# Fitting a minibinder to a protein disulfide oxidoreductase

The starting design is a 91-residue helical minibinder that rests its first and fourth helices against a protein disulfide oxidoreductase from Betaproteobacteria. All structures and binding effects here are computed, not measured.

Target sequence: MTSEDPASSAPVPSPKKPRWRRWAVEIGVFLLVLLAIQWWQARDVPAGPAPAFEAQLADGGRTSLAAWRGAHPGGPTAIYFWADWCPICKAQEGSVDSVADDWPVLTVAMQSGEAETVSRVLAERGLDWPTVVDADGALASRYGLHGVPALVVLDADGDIRSVSLGYTTGFGLRARLWWAGLIS

Starting binder: SFYYTYYQGFFQLFGHYYLEYRVAGDDEEAREEVIEKMEELIEGVDNPEMKEIFEYLLEKMKEAGDDDDVYAEIFLIIILAMIILAILAAQ

A model of the two together, with the target as the first chain:
């Protein structure tokens, strides 16, 4: 009489954690850190009325914050700070261009040369943004900004309601403007 | 300062692309599109030491496969760089 040895069964493999849990945690941590950094970096941005200014436009004209806002009454507006040497700004330009179709956006080209150079850069990139020349970065500094890109969202009264520093998705830019429209 | 804020922004954008890569999962076309965006970003980096850091992170991400420890290392470097550069910029 011989004992049969049944074929040994393979161990049951442990279930692997779903990959979506891992990258969901990464997204959550990234957003928390990003929001904390942006909140901290916005400390120097003035609360309340946006700083007034008069400036040269890239197209050769002049404007002021008051004149530009007066041409776009009744809703939120934005001031977008960028530079021609800024690769992050180039990566974001499509989102800003799309947002500018739905809300008034005045852009500020900081440390990007004088009006002639800024106008050439806009034309080369196919952008038709109304753009203030901030050749020495003094306007960005008046807004408490230490780098680009930056979006400063104003409510209908001209008060600063939110600031985006660094890269922000098109959804994030729109959410800020939508929120500013709700608080009147 | 301006220098630290500038590179803090590069790590923010690189971090956004890293997360897109992670979410893409098995979608080869989406992964390749993200890699192209990251390569384009790195090309715009002027500082050679910073460029080497981004190239290292990108290469590690491309080699990671299913190795969660490699992804954790990449993510930690991105997060720490964002925090450290933000602190230095505030000084």

Both helices lie along the target helix carrying E26 and the hydrophobic F30, V33, L34 and I37. Helix 1 also reaches target W85, P87, I88 and Y167. Each mutant is made from, and compared with, the incumbent, the best design so far. Residues are the binder's unless assigned to the target.

## 1. Y17→M and Y18→K

Problem. In helix 1, Y17 grazes target A91, while Y18 lies against target E26 and hydrogen-bonds to it. What do Y17→M and Y18→K do to binding?

Solution. They are predicted to impair it. K18 forms a salt bridge with target E26, and M17 finds no lasting contact. The charge pair may not replace tyrosine's packing, though either substitution could be responsible.

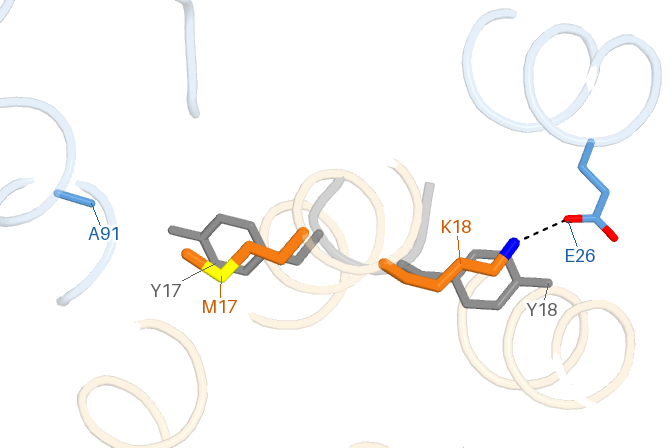
Y18→K and Y17→M near target E26 and A91, with old side chains gray, new ones orange and target residues blue. These views use one predicted model apiece and draw its polar contacts as dashes; the discussion ignores those that don't recur across predictions.

## 2. T5→G and H16→F

Problem. In helix 1, T5 brushes target H146 and G147, and H16 sits against target F30 and Y167. Would a mutant with T5→G and H16→F be preferred over the incumbent?

Solution. No; predicted binding is about equal. F16 adds target L34 and T169 to histidine's partners, while G5 only skims target H146. The wider hydrophobic contact brings no evident net gain.

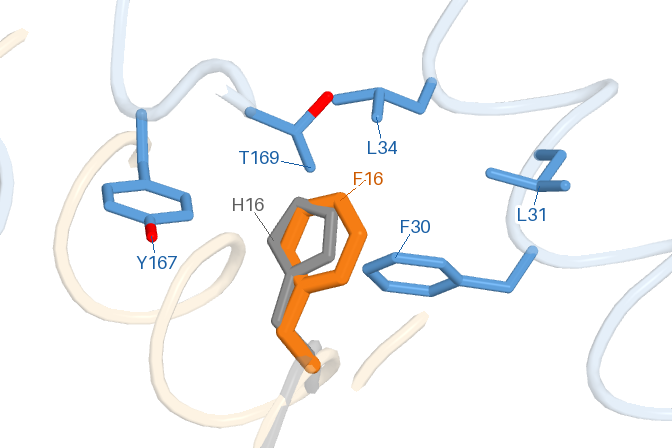
H16→F among target F30, L34, Y167 and T169.

## 3. L13→F and R22→Q

Problem. In helix 1, L13 nestles against target I88 and Y167; binder R22 touches target W23 and pairs with target E26. Are L13→F and R22→Q expected to enhance or reduce affinity?

Solution. They are expected to reduce it. F13 also reaches target A91, but neutral Q22 loses the salt bridge. That loss, or crowding by the ring, may be the cost.

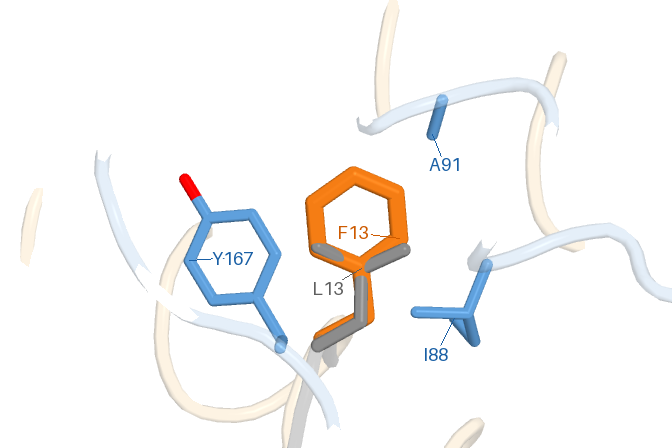
L13→F beside target I88, A91 and Y167.

## 4. G15→P and A90→S

Problem. G15 in helix 1 lightly touches target F30, as A90 in helix 4 does target W40. How do G15→P and A90→S affect binding?

Solution. They severely impair predicted binding, and the binder cannot be placed reliably. Proline lacks the backbone hydrogen a helix needs, so distortion of helix 1 is a plausible cause.

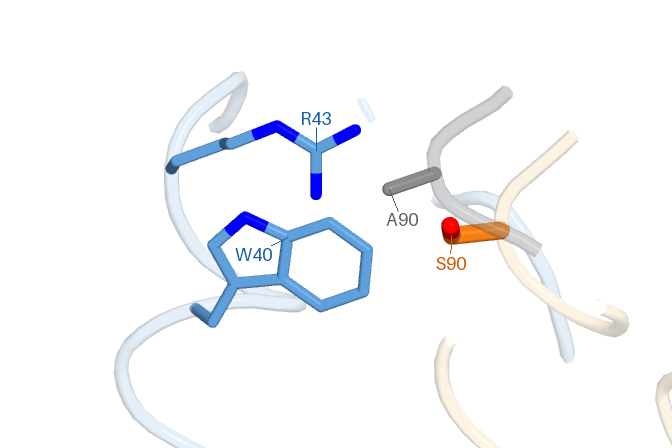
A90→S near target W40 and R43.

## 5. L13→E and F75→S

Problem. L13 contacts target I88 and Y167, while F75 in helix 4 covers target E26, V29 and F30. Would L13→E with F75→S be preferred?

Solution. No, the incumbent is predicted to bind far better. E13 keeps leucine's neighbours, and S75 retains only target F30. Burying a charge and shrinking a hydrophobic side chain could both hurt.

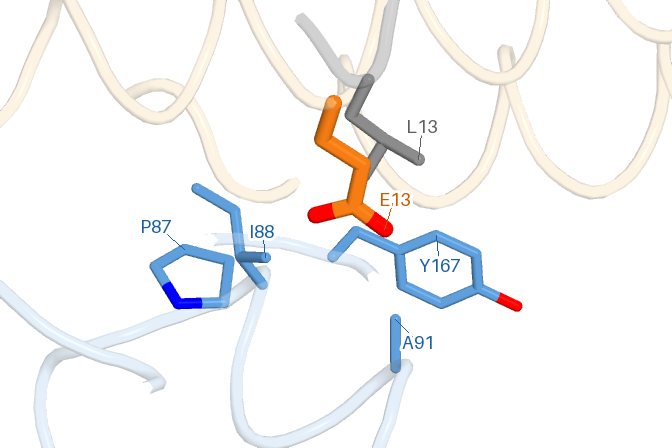
L13→E among target P87, I88, A91 and Y167.

## 6. G44→D and F75→M

Problem. G44 in helix 2 just reaches target P87; F75 lies across target E26, V29 and F30. Should G44→D with F75→M raise or lower affinity?

Solution. It is expected to raise it, and both substitutions enter the incumbent. D44 settles against target P87, while M75 contacts only target F30. Flexible methionine may fit more comfortably, and replacing glycine may steady helix 2; this mutant cannot separate the two.

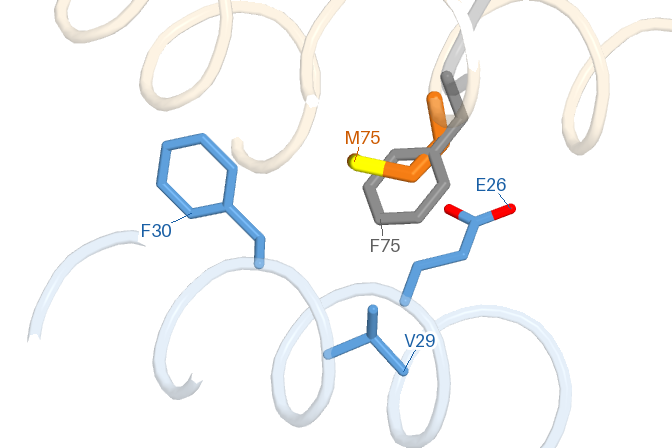
F75→M beside target E26, V29 and F30.

## 7. Q8→E and H16→L

Problem. Q8 in helix 1 skims target I37 and Q41, and H16 meets target F30 and Y167. What do Q8→E and H16→L do to binding?

Solution. They weaken modelled binding. E8 hydrogen-bonds to target Q41 and L16 keeps histidine's partners, but hydrogen bonds disappear from Q12 to the target Y167 backbone and from Y18 to target E26. Those losses need not be the cause; the new charge or the missing histidine could matter.

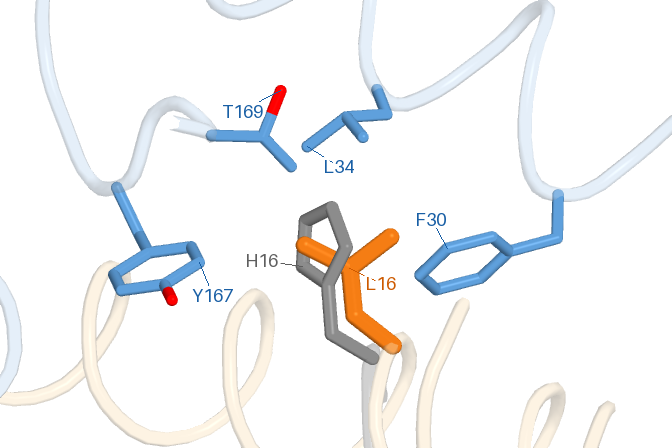
H16→L among target F30, L34, Y167 and T169.

## 8. F10→D and A90→G

Problem. F10 in helix 1 covers target P87 and I88, and A90 now rests on target W40. Would F10→D with A90→G engage the target better?

Solution. No, the prediction strongly favors the incumbent. D10 scarcely reaches target I88, while G90 makes a backbone hydrogen bond with target R43. Trading an aromatic ring for a short, charged group on a hydrophobic patch is the likelier problem.

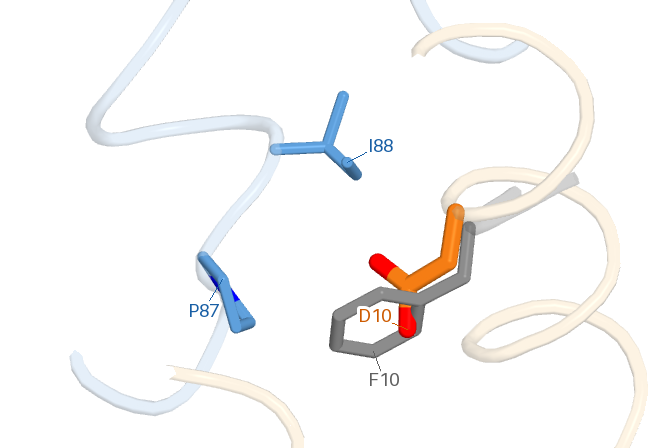
F10→D beside target P87 and I88.

## 9. F2→W and I83→V

Problem. F2 in helix 1 leans on target W85 and G147, and I83 in helix 4 on target V33. Are F2→W and I83→V affinity-enhancing or affinity-reducing?

Solution. They are expected to be neither. W2 keeps target W85, and V83 brushes target V33 and I37. Both preserve side-chain character, which may explain the tolerance.

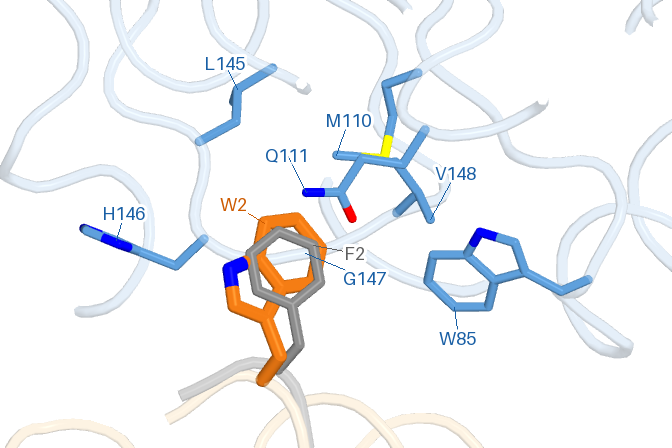
F2→W near target W85, H146, G147 and their neighbours.

## 10. V23→M

Problem. V23 in helix 1 touches target W23. What does V23→M do to binding?

Solution. It has little predicted effect. M23 has no stable target partner, suggesting that valine's contact is dispensable. The Q12 and Y18 hydrogen bonds lost in mutant 7 vanish here too, so their loss alone seems not to be decisive.

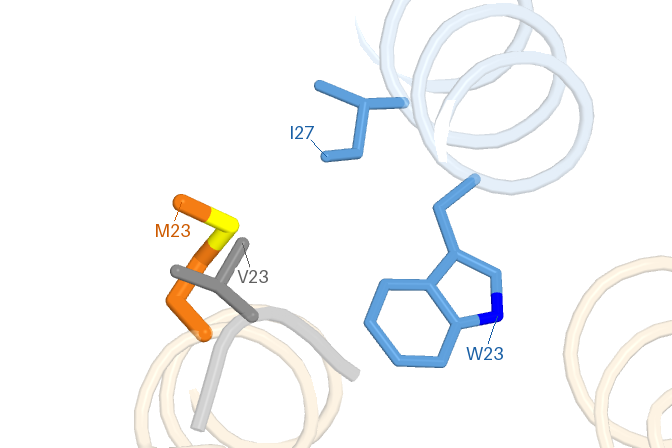
V23→M near target W23 and I27.

## 11. T5→Y

Problem. T5 makes only glancing contact with target H146 and G147. Would the T5→Y mutant be preferred?

Solution. Yes, it is predicted to bind better and becomes the incumbent. Y5 presses against target Q41 and H146, although A90 leaves target W40. The ring probably fills space that threonine cannot span.

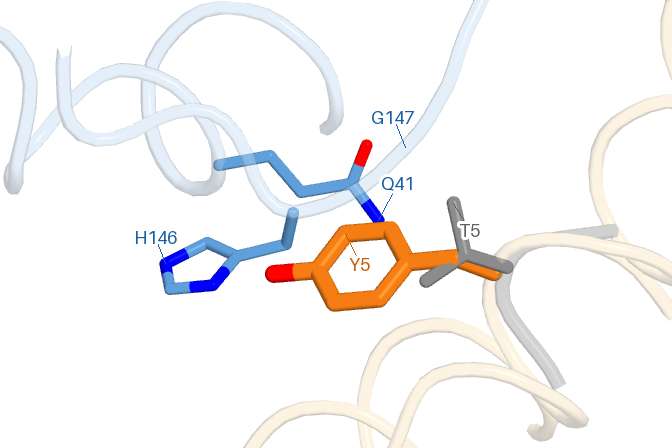
T5→Y beside target Q41, H146 and G147.

## 12. Y5→G and D44→M

Problem. Y5 spans target Q41 and H146, and D44 adjoins target P87. Should Y5→G with D44→M enhance or reduce affinity?

Solution. A reduction is expected. M44 still meets target P87, but G5 holds no contact. Losing the ring is the likely cause: glycine seemed tolerable in mutant 2, where it replaced only a loosely engaged threonine.

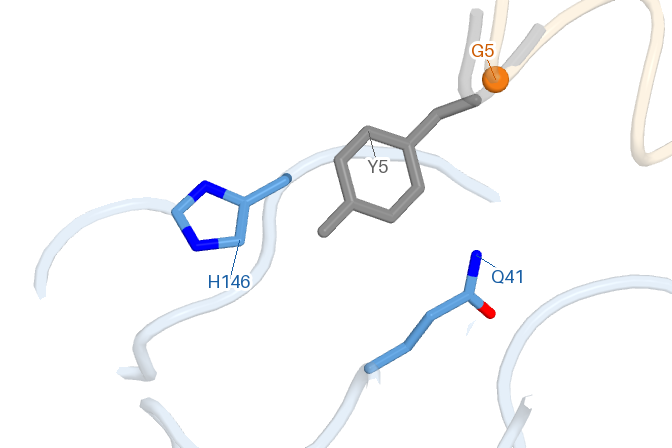
Y5→G near target Q41 and H146.

## 13. M75→F

Problem. M75 rests against target F30. How does the reversion M75→F affect binding?

Solution. It impairs predicted binding, even though F75 regains target E26 and V29. This lone substitution shows that methionine is favored in this setting, but the contacts do not explain why.

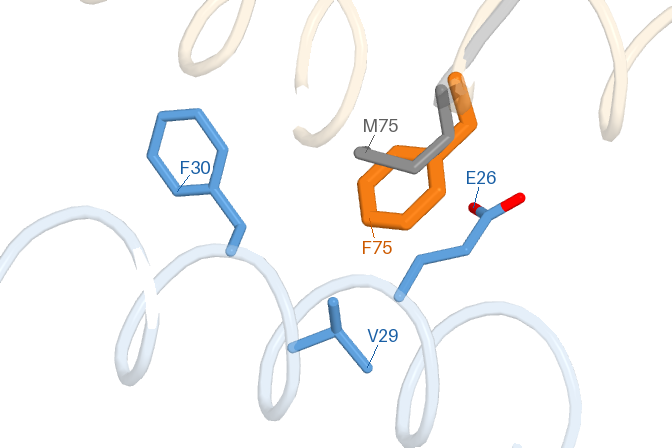
M75→F beside target E26, V29 and F30.

## 14. F2→K and M75→R

Problem. F2 lies on target W85, and M75 on target F30. Would F2→K with M75→R be preferred?

Solution. No, the incumbent is modelled as the better binder. K2 hydrogen-bonds to target Q111 and R75 forms a salt bridge with target E26, but each abandons an aromatic partner. The polar links apparently do not repay the lost packing.

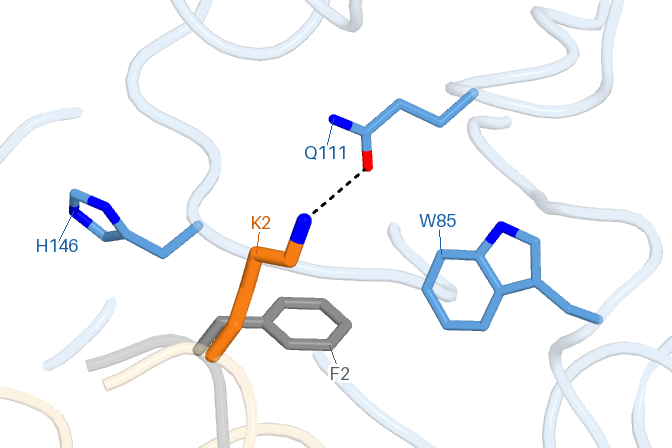
F2→K near target W85, Q111 and H146.

## 15. Q8→R and G9→F

Problem. In helix 1, Q8 grazes target I37 and Q41, and G9 hardly meets target I88. Are Q8→R and G9→F expected to enhance or reduce affinity?

Solution. They are expected to enhance it, and both are carried forward. R8 lies along target I37 and hydrogen-bonds to target Q41; F9 fits against target G147, V148, L165 and G166. Q12 and H16 gain hydrogen bonds to the backbone of target L165 and Y167, respectively. The ring may fill a hollow left by glycine, though neither substitution is tested alone.

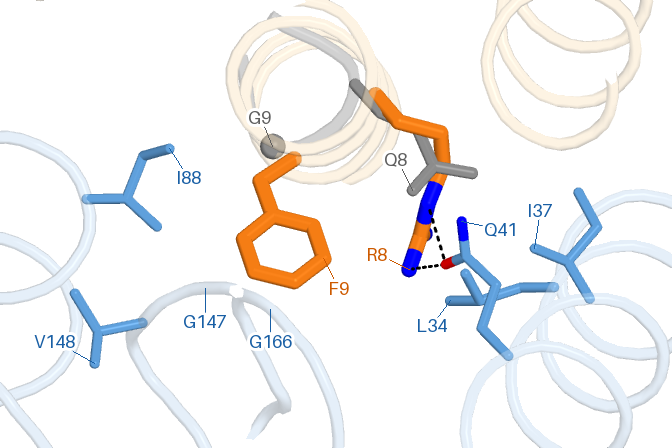
G9→F and Q8→R among target I37, Q41, I88, G147, V148 and G166.

## 16. Y18→N and M75→F

Problem. Y18 touches and hydrogen-bonds to target E26, while M75 meets target F30. What do Y18→N and M75→F do to binding?

Solution. Predicted binding hardly changes, so the incumbent stays. N18 disengages, and F75 contacts target E26, I27 and F30. New links elsewhere, including a salt bridge from D69 to target R22, might offset the phenylalanine penalty seen in mutant 13.

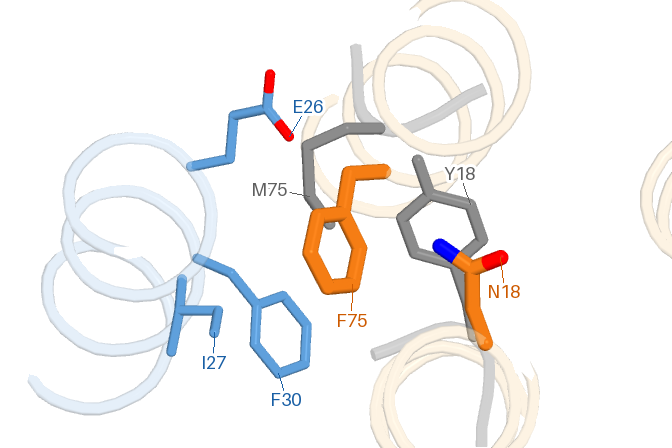
M75→F and Y18→N near target E26, I27 and F30.

## What this target wants

The best design is mutant 15, which carries T5→Y, Q8→R, G9→F, G44→D and F75→M. It is predicted to bind far better than the start, with a confidently modelled interface.

Final binder: SFYYYYYRFFFQLFGHYYLEYRVAGDDEEAREEVIEKMEELIEDVDNPEMKEIFEYLLEKMKEAGDDDDVYAEIMLIIILAMIILAILAAQ

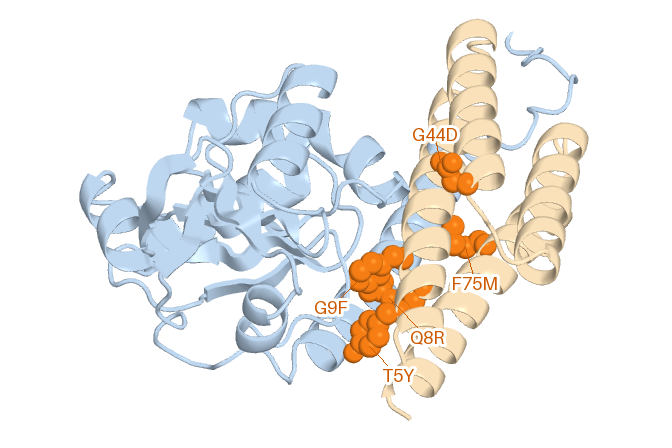
The final complex, with the target pale blue, the binder pale orange and the changed side chains as orange spheres.

The predictions favor a largely aromatic and hydrophobic face on helix 1: a ring at position 2 for target W85, tyrosine at 5 for target Q41 and H146, and F10 and L13 around target I88. They also favor R8 and F9 together, reaching target Q41 and the surface around target V148 and G166. Polar Q12 and H16 bond to the target backbone, while binder R22 pairs with target E26. On helix 4, nonpolar side chains cover target F30 and V33, with methionine the best-supported choice at 75.

The predictions argue against proline within helix 1, acidic residues at 10 or 13, and trading hydrophobic packing at 2 and 75 for polar groups, although each warning comes from paired substitutions. Extra contacts alone do not guarantee better predicted binding.